A minibinder against a mulberry phytocyanin domain protein

The target was a phytocyanin domain-containing protein from the mulberry Morus notabilis, possibly a single domain of it. Its binding site was built mostly from loops, with parts of helices and strands.

Target sequence: MLVSVVAMRIEAPLKLCEPDVMIASIARSCLANRDWRFGFNYTDWRLKHRGWWYRHHHPNKTQEALPNKIVVGGSENWRFNFSYTDWAFKHGPFYLNDTLVFKYNLPVDSNSHPHNIYLLPDFKSFVNCNFSNAKQIANGVQGTGEGFEFVLDKWQPYYFACGAGNGFHCSVGRMKFSVLPMLRAWRT

The starting binder had 64 residues and two helices: MKKEIIEKEYKENRTGLYKTYFLVSIEAIDEGKSEEDLEEIQEIFQKRFEEEKEDFEELMEELQ

Computed backbone of the complex, before any changes:
């Protein structure tokens, strides 16, 4: 019963921190606002819990949740004009060693651009669909069949985007997906 | 009736928790926080995810 009340307190400020247009200054405001109803104070939390993590997350591995395989977009696959940002938040959390699957077909119409996948280097590039320092990780054919698989094997943010149409698929088509995997808790 | 409401609240709570975890963590990364600091943030949210799951499972069992 009380957990639902706490969780509702967490949700209310999230409308002010929309990730599609989020920049560091907006995110910093969400962190600094002591009234954002989550009761979360990052600085205070660090001071109170610094040793707890060390004691609970350094034991020999005894049990770990099995990695999931997750089709990005679910039944929508990797397509033009779908909000992967909304989808990501509804289907999170995602965990270290989960496998993302990107499914997309070659276009039937020769006038259409094949989809692809790039990794963008940072949140600013992701928000702006800036491919200047992007790394292509999948071409137009790799999404066919069982799809292109990507393992979240590092605890870091990942910023995926389609670079087709000189970035038009990202900026107008909203073909971009961000994730920060969580670490799995160990029970010992 | 109660089952549907409880399930909806659980899904919305998970969405809110993950969204907050993502945004808080991105801000901490932009500020140059250490890996240890980022792990501490993750611990708070992971604990809250586990608590939400446990409470949801308990409520679902009570519905017969």
């Amino acid at each position: 019963m009380l957990v639902s009340v706490v969780a509702m307190r967490i949700e209310a400020p999230l409308k002010l921190c929309e990730p599609d247009v989020m920049i560091a200054s907006i995110a910093r405001s969400c962190l600094a606002n002591r009234d954002w109803r989550f009761g979360f104070n990052y600085t205070d939390w660090r001071l109170k819990h610094r040793g707890w993590w060390y004691r609970h997350h350094h034991p020999n591995k005894t049990q770990e949740a099995l990695p999931n395989k997750i089709v990005v977009g679910g039944s929508e696959n990797w397509r033009f004009n779908f909000s992967y940002t909304d989808w990501a938040f509804k289907h999170g959390p995602f965990y270290l060693n989960d496998t993302l699957v990107f499914k997309y077909n070659l276009p039937v119409d020769s006038n259409s651009h094949p989809h692809n996948i790039y990794l963008l280097p940072d949140f600013k590039s992701f928000v702006n669909c800036n491919f200047s320092n992007a790394k292509q990780i999948a071409n137009g054919v790799q999404g066919t069949g069982e799809g292109f698989e990507f393992v979240l094997d590092k605890w870091q943010p990942y910023y995926f985007a389609c670079g087709a149409g000189n970035g038009f698929h990202c900026s107008v088509g909203r073909m971009k997906f961000s994730v920060l995997p969580m670490l799995r808790a160990w029970r010992t | 009736m109660k089952k549907e409401i409880i399930e909806k609240e659980y899904k919305e709570n998970r969405t809110g928790l993950y969204k907050t975890y993502f945004l808080v963590s991105i801000e901490a990364i932009d500020e140059g926080k250490s890996e240890e600091d980022l792990e501490e943030i993750q611990e708070i949210f992971q604990k809250r995810f586990e608590e939400e799951k446990e409470d949801f499972e308990e409520l679902m069992e009570e519905l017969q």

Nothing was measured in a laboratory: structures were modelled, and each effect was judged from the computed interface. Each mutant of the binder was compared with the baseline, the best design up to that point.

The first mutant combined Ile41Val and Asp55Glu in the second helix. Ile41 had rested on the target's Tyr42, while Asp55 had no steady partner. The pair was predicted to be harmless. Neither new residue held a contact, and the binder shifted, taking its Leu23 off the target's Met22. Both lost contacts were apparently dispensable.

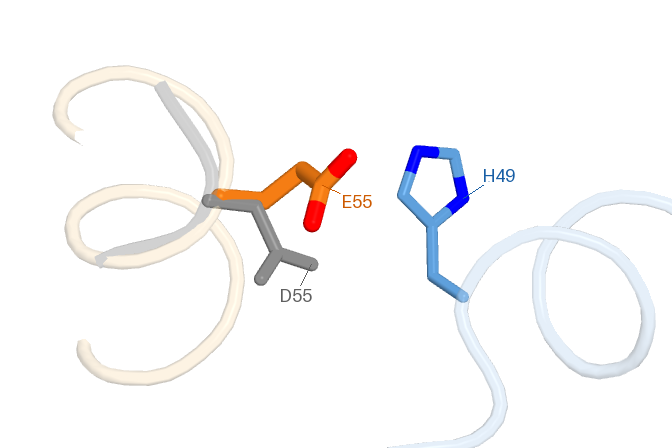
Asp55Glu near the target's His49, with the old side chain gray, the new one orange and target residues blue. Dashes in these pictures mark polar contacts in a single prediction; some don't hold up in repeat predictions, and the text doesn't count them.

Gln42Phe came with Glu52Tyr. Gln42 had lain against the target's Trp155, Met182 and Leu183, hydrogen bonding to the Leu183 backbone; Glu52 had been free. Predicted affinity fell sharply, and the model could not place the binder reliably. Phenylalanine's bulk and lack of a polar group may have been responsible, although Glu52Tyr could have contributed.

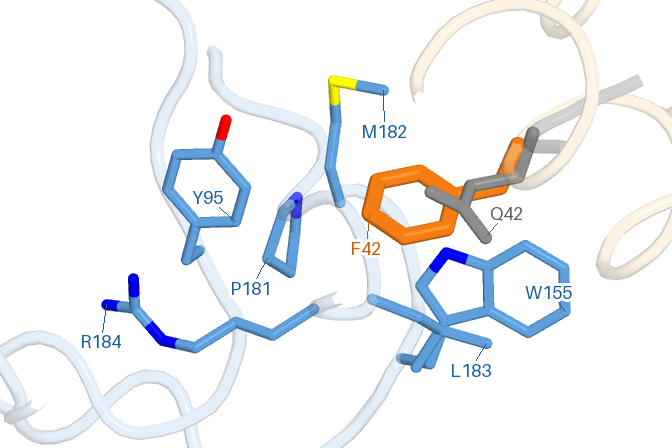
Gln42Phe with the target's Trp155, Met182 and Leu183.

Tyr18Glu and Glu40Thr changed both helices. Tyr18 had packed against the target's Phe89, Gly92, Pro93 and Phe94 and hydrogen bonded to its Leu180 backbone. Glu40 had only grazed the target's Trp45, Arg46 and Arg50. The mutant was predicted to be very harmful, with no dependable binding arrangement. The likelier cause was replacing an aromatic ring with a charge in largely nonpolar surroundings.

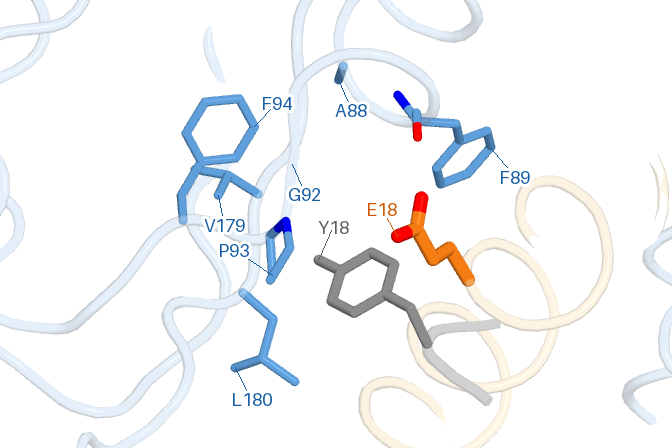
Tyr18Glu with the target's Phe89, Pro93, Phe94 and Leu180.

In Asn13Gln with Glu52Asp, the asparagine had brushed the target's Ala7 and Glu11, and the glutamate had no partner. Predicted affinity held steady. Gln13 skimmed the target's Arg34 and Asp52 stayed free, while the binder's Leu23 and Phe45 lost their packing. Such conservative changes probably mattered little at the periphery.

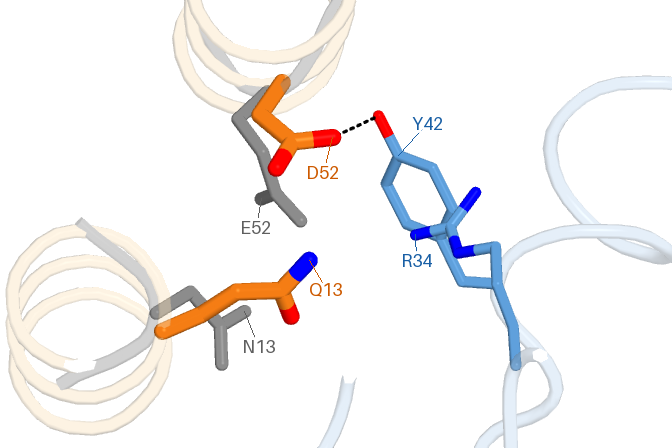
Asn13Gln and Glu52Asp with the target's Arg34 and Tyr42.

Glu9Arg, Leu17Lys, Ile44Pro and Glu50Lys were made together. Ile44 had packed against the target's Phe40 and Trp45, Leu17 and Glu50 had grazed its Ile10 and Ala185 respectively, and Glu9 had been free. A steep fall in predicted affinity followed, leaving the binder's position uncertain. Proline disrupts helices and was an obvious suspect, but the large swing toward positive charge could also have mattered.

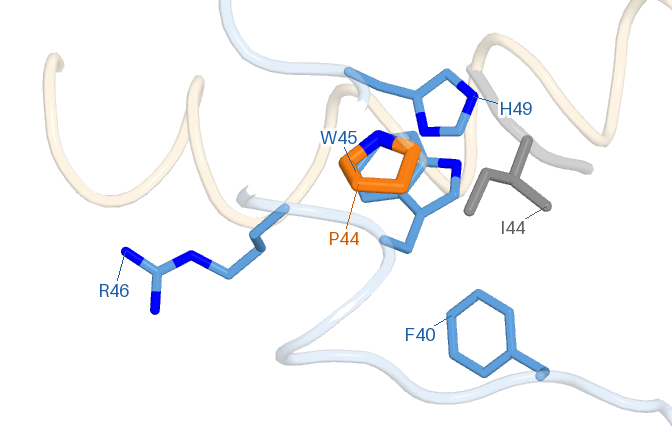
Ile44Pro with the target's Phe40 and Trp45.

Glu36Tyr and Glu51Leu replaced second-helix glutamates that had no lasting contact with the target. The substitutions were predicted to be severely harmful, and no convincing complex emerged. The old contacts did not explain this.

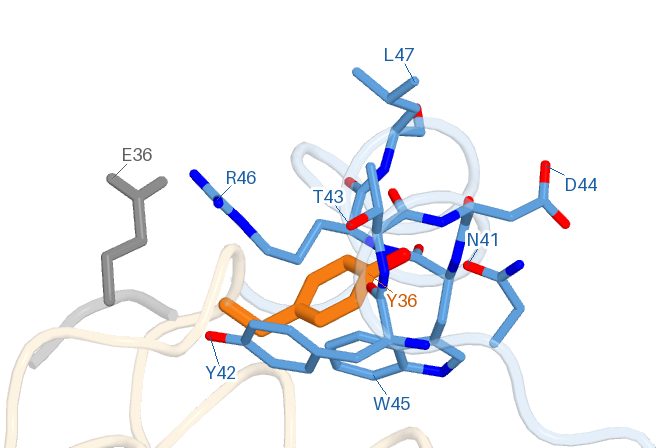
Glu36Tyr near the target's Tyr42, Trp45 and Arg46.

Another mutant carried Gly16Lys, Phe22Thr, Glu36Asp and Glu43Gln. Phe22 had nestled among the target's Phe89, Phe123, Ser178, Val179 and Leu180. Gly16 had brushed the target's Ile10 and Leu14, Glu43 had leaned on its Trp53, and Glu36 had been free. Predicted affinity fell. Thr22 reached only Phe89, and the other new residues held no contacts. Threonine was probably too small to fill the ring's place, though its effect was not isolated.

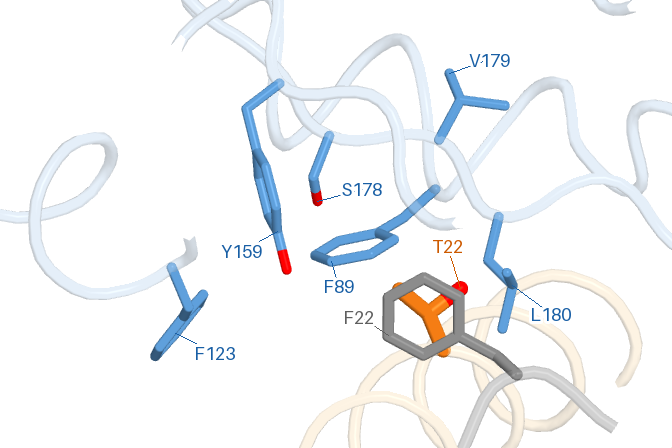
Phe22Thr with the target's Phe89, Phe123, Val179 and Leu180.

Leu23Asp, Ile29Met, Gln42His and Glu52Leu were then combined. Leu23 had touched the target's Met22 and Ile29 its Pro157, Gln42 had held the Trp155, Met182 and Leu183 patch, and Glu52 had been free. Predicted affinity rose, and this mutant became the baseline. The binder sat differently, with Asp23 and Leu52 just grazing the target's Pro19 and Tyr42. Met29 reached the target's Leu180 as well as Pro157, and His42 kept glutamine's packing and backbone hydrogen bond. Methionine's reach and histidine's polar ring, able to bond where phenylalanine could not, plausibly helped, but no substitution could be credited alone.

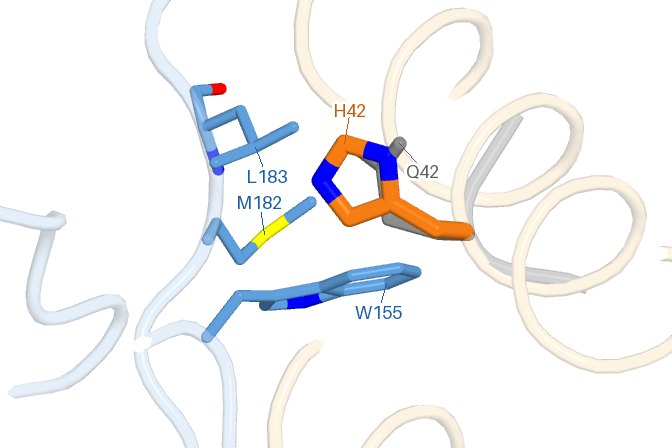
Gln42His with the target's Trp155, Met182 and Leu183.

Glu58Trp and Leu59Tyr lay near the binder's C-terminus, where Glu58 had hydrogen bonded to the target's His49 and Leu59 had brushed its Val3. The exchange left predicted affinity essentially unchanged. Neither ring found a steady partner, suggesting that the His49 bond had contributed little.

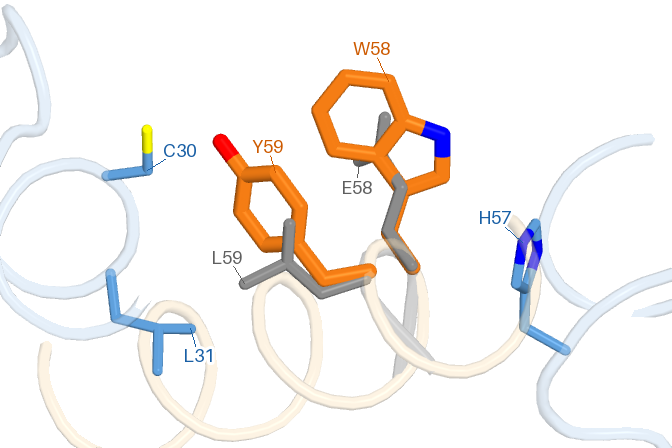
Glu58Trp and Leu59Tyr near the target's Cys30, Leu31 and His57.

Lys19Val was joined by Glu40Asp, Arg48Thr and Glu58Thr. Lys19 had lain on the target's Phe89 and Glu58 had bonded to its His49; the others had been free. The set was predicted to be highly harmful, and the binder could not be positioned with confidence. Valine may have been too short to replace lysine's aliphatic stem, and the β-branched valine and threonines could have weakened the helices.

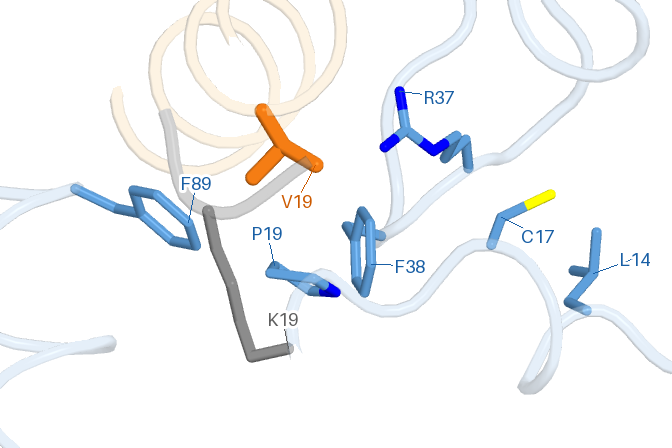
Lys19Val with the target's Leu14, Pro19 and Phe89.

The next substitutions were Asp23Thr, Glu51Gln, Glu58Asp and Glu62Met. Asp23 had skimmed the target's Pro19, Glu51 had been free, and Glu58 and Glu62 had hydrogen bonded to the target's His49. Together they were predicted to be harmless. Thr23 packed on Pro19 and Gln51 remained free. Asp58 bonded to the target's Tyr42 and lay against its Trp45 and Trp52, while Met62 met its Phe40 and Trp45. Contacts in this region seemed interchangeable.

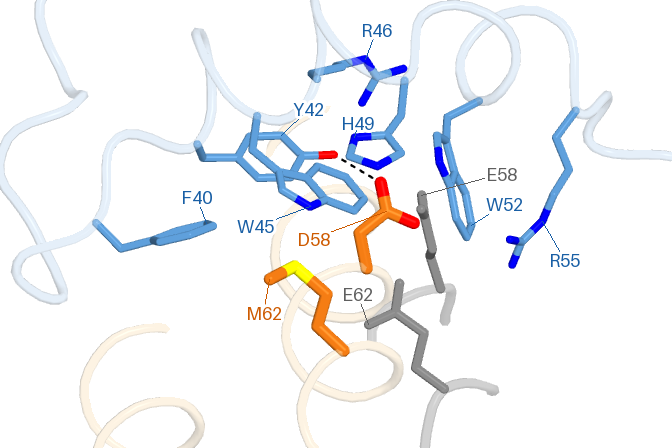
Glu58Asp and Glu62Met with the target's Phe40, Tyr42, Trp45, His49 and Trp52.

Lys2Ala and Met29Ser shortened first-helix side chains. Lys2 had no partner, whereas Met29 had covered the target's Pro157 and Leu180. Predicted affinity dropped steeply. Neither new residue kept hold of the target. Since isoleucine and methionine had both packed there, position 29 probably needed a sizeable nonpolar side chain, although Lys2Ala was not tested separately.

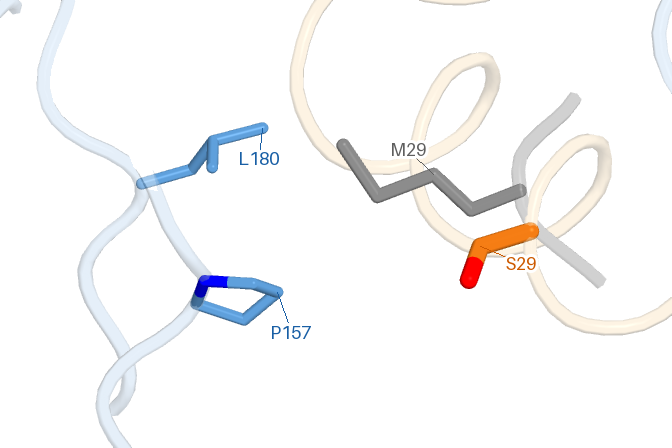
Met29Ser with the target's Pro157 and Leu180.

Phe45Ile and Phe49Leu exchanged rings for aliphatic groups. Phe45 had only brushed the target's Met182, while Phe49 had packed on its Pro93 and Met182. The pair was predicted to be helpful and was carried into the baseline. Ile45 now packed against Met182, and Leu49 retained both partners. The binder's Tyr21 gained packing on the target's Pro181, while its Gln46 lost a hydrogen bond to the target's Leu183 backbone. The smaller side chains may have let the helices settle more snugly.

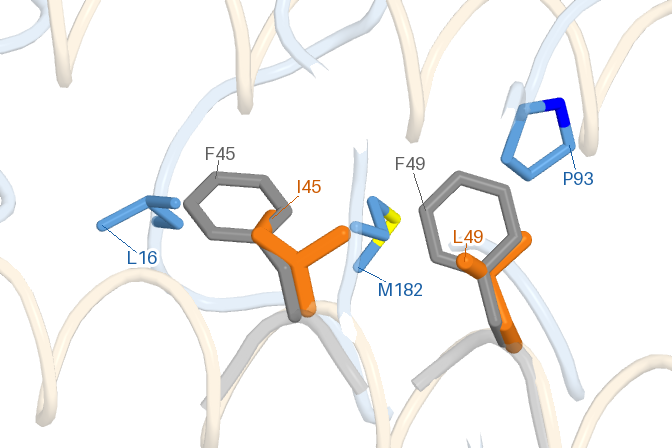
Phe45Ile and Phe49Leu with the target's Leu16, Pro93 and Met182.

Asp37Ser and Glu58Asp altered residues with no steady partners in this baseline. Predicted affinity stayed about level. The replacements were equally detached, which probably explained the indifference.

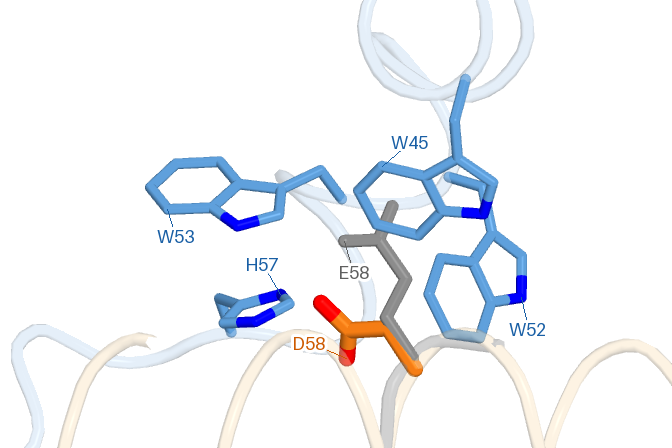
Glu58Asp near the target's Trp45, Trp52, Trp53 and His57.

Glu40Asp and Glu43Met likewise replaced residues that held no contact. They were predicted to be harmless. Neither engaged the target, although the binder's Glu39 came to rest on the target's Trp186. Both positions seemed to lie outside the core interface.

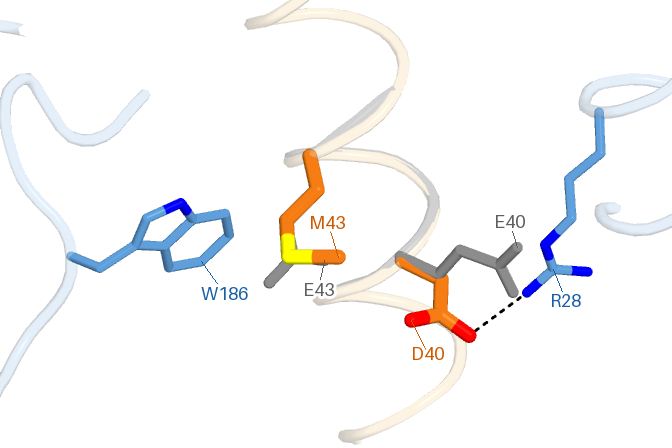
Glu40Asp and Glu43Met near the target's Arg28 and Trp186.

Asp23Glu and Asp55Phe changed aspartates that had grazed the target's Phe89 and Arg9 respectively. There was no appreciable change in predicted affinity. Glu23 was free and Phe55 merely brushed the target's Leu31, so the ring probably buried too little surface to matter.

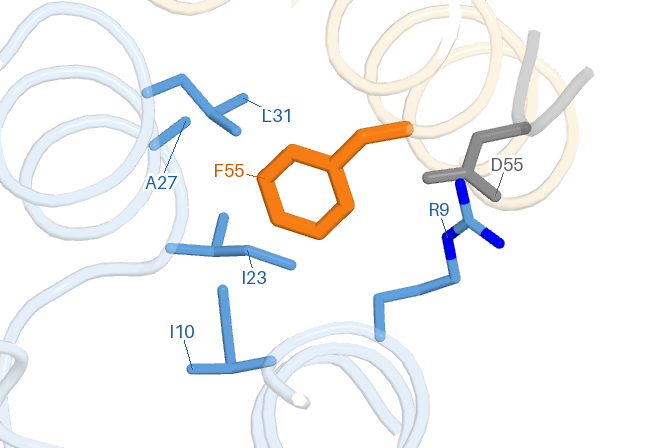
Asp55Phe near the target's Arg9, Ala27 and Leu31.

Leu38Ile and Glu39Asp bordered the target's Trp155, which Leu38 had touched lightly and Glu39 more fully. The predicted effect was neutral. These chemically similar replacements kept the same contacts, perhaps explaining the tolerance. Elsewhere, the binder's Asp55 engaged the target's Tyr42 and Trp45, and its Phe22 slipped off the target's Phe123.

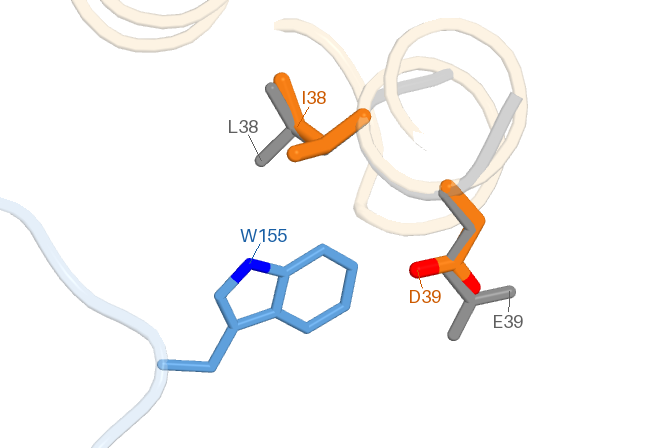
Leu38Ile and Glu39Asp with the target's Trp155.

Asn13Leu accompanied Leu38Ala. Asn13 had no steady partner by then, and Leu38 had skimmed the target's Trp155. Predicted affinity fell a long way. Leu13 brushed the target's Asn33 and Tyr42, and Ala38 packed on Trp155. The binder's Phe22 again left the target's Phe123, but that loss had just been tolerated, so the contacts offered no clear explanation.

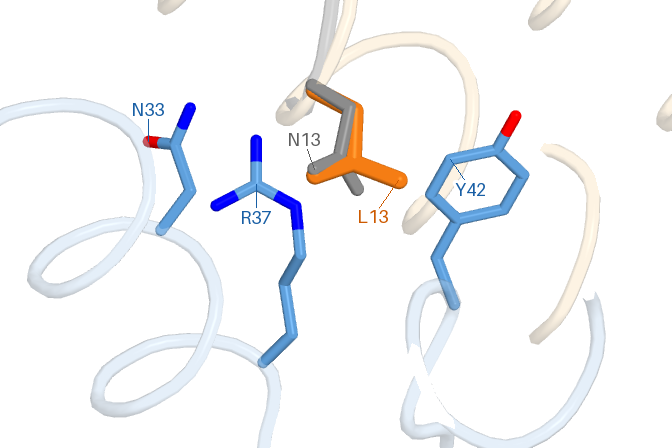
Asn13Leu near the target's Asn33, Arg37 and Tyr42.

The best design carried Leu23Asp, Ile29Met, Gln42His, Phe45Ile, Phe49Leu and Glu52Leu. Its predicted affinity was far above that of the starting binder, and its interface was modelled with confidence.

Final sequence: MKKEIIEKEYKENRTGLYKTYFDVSIEAMDEGKSEEDLEEIHEIIQKRLEELKEDFEELMEELQ

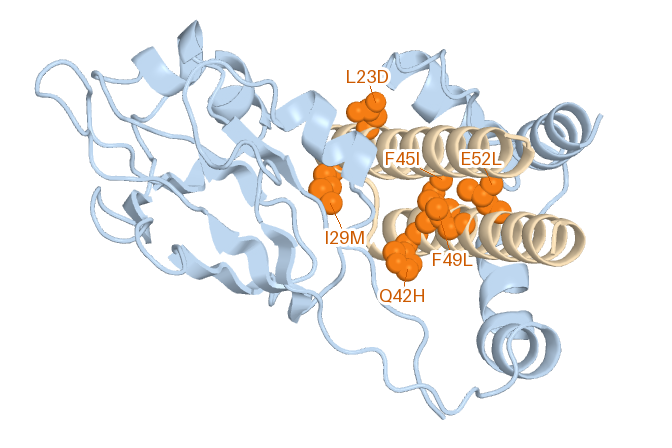
The final complex, with the target pale blue, the binder pale orange and side chains that differ from the start as orange spheres.

The predictions favored a binder that covered the target's nonpolar surface and hydrogen bonded to its exposed backbone. On the first helix, that meant aromatic residues: Tyr18 against the target's Phe89, Pro93 and Phe94, bonding to the Leu180 backbone; Tyr21 bonding to the target's Trp155 and Pro181 backbone; and Phe22 between the target's Phe89, Phe123 and Leu180. The binder's Thr15 and Lys19 also rested on Phe89, while Ile26 and Met29 supplied nonpolar bulk over the target's Pro157. On the second helix, the predictions favored a hydrogen-bonding side chain such as histidine at position 42, beside the target's Trp155 and Leu183, and medium aliphatic residues at 45 and 49, around its Met182.

Disfavored mutants included those with a charge at binder position 18, small side chains at 19, 22 or 29, phenylalanine at 42 or proline within a helix, though each came with other substitutions. Positions 23, 55 and 58 accepted varied chemistry, and extra contacts around the target's Tyr42 and Trp45 brought no predicted gain. Even so, some mutants with only peripheral changes fared badly, so a lack of contacts was no guarantee that a position could be changed freely.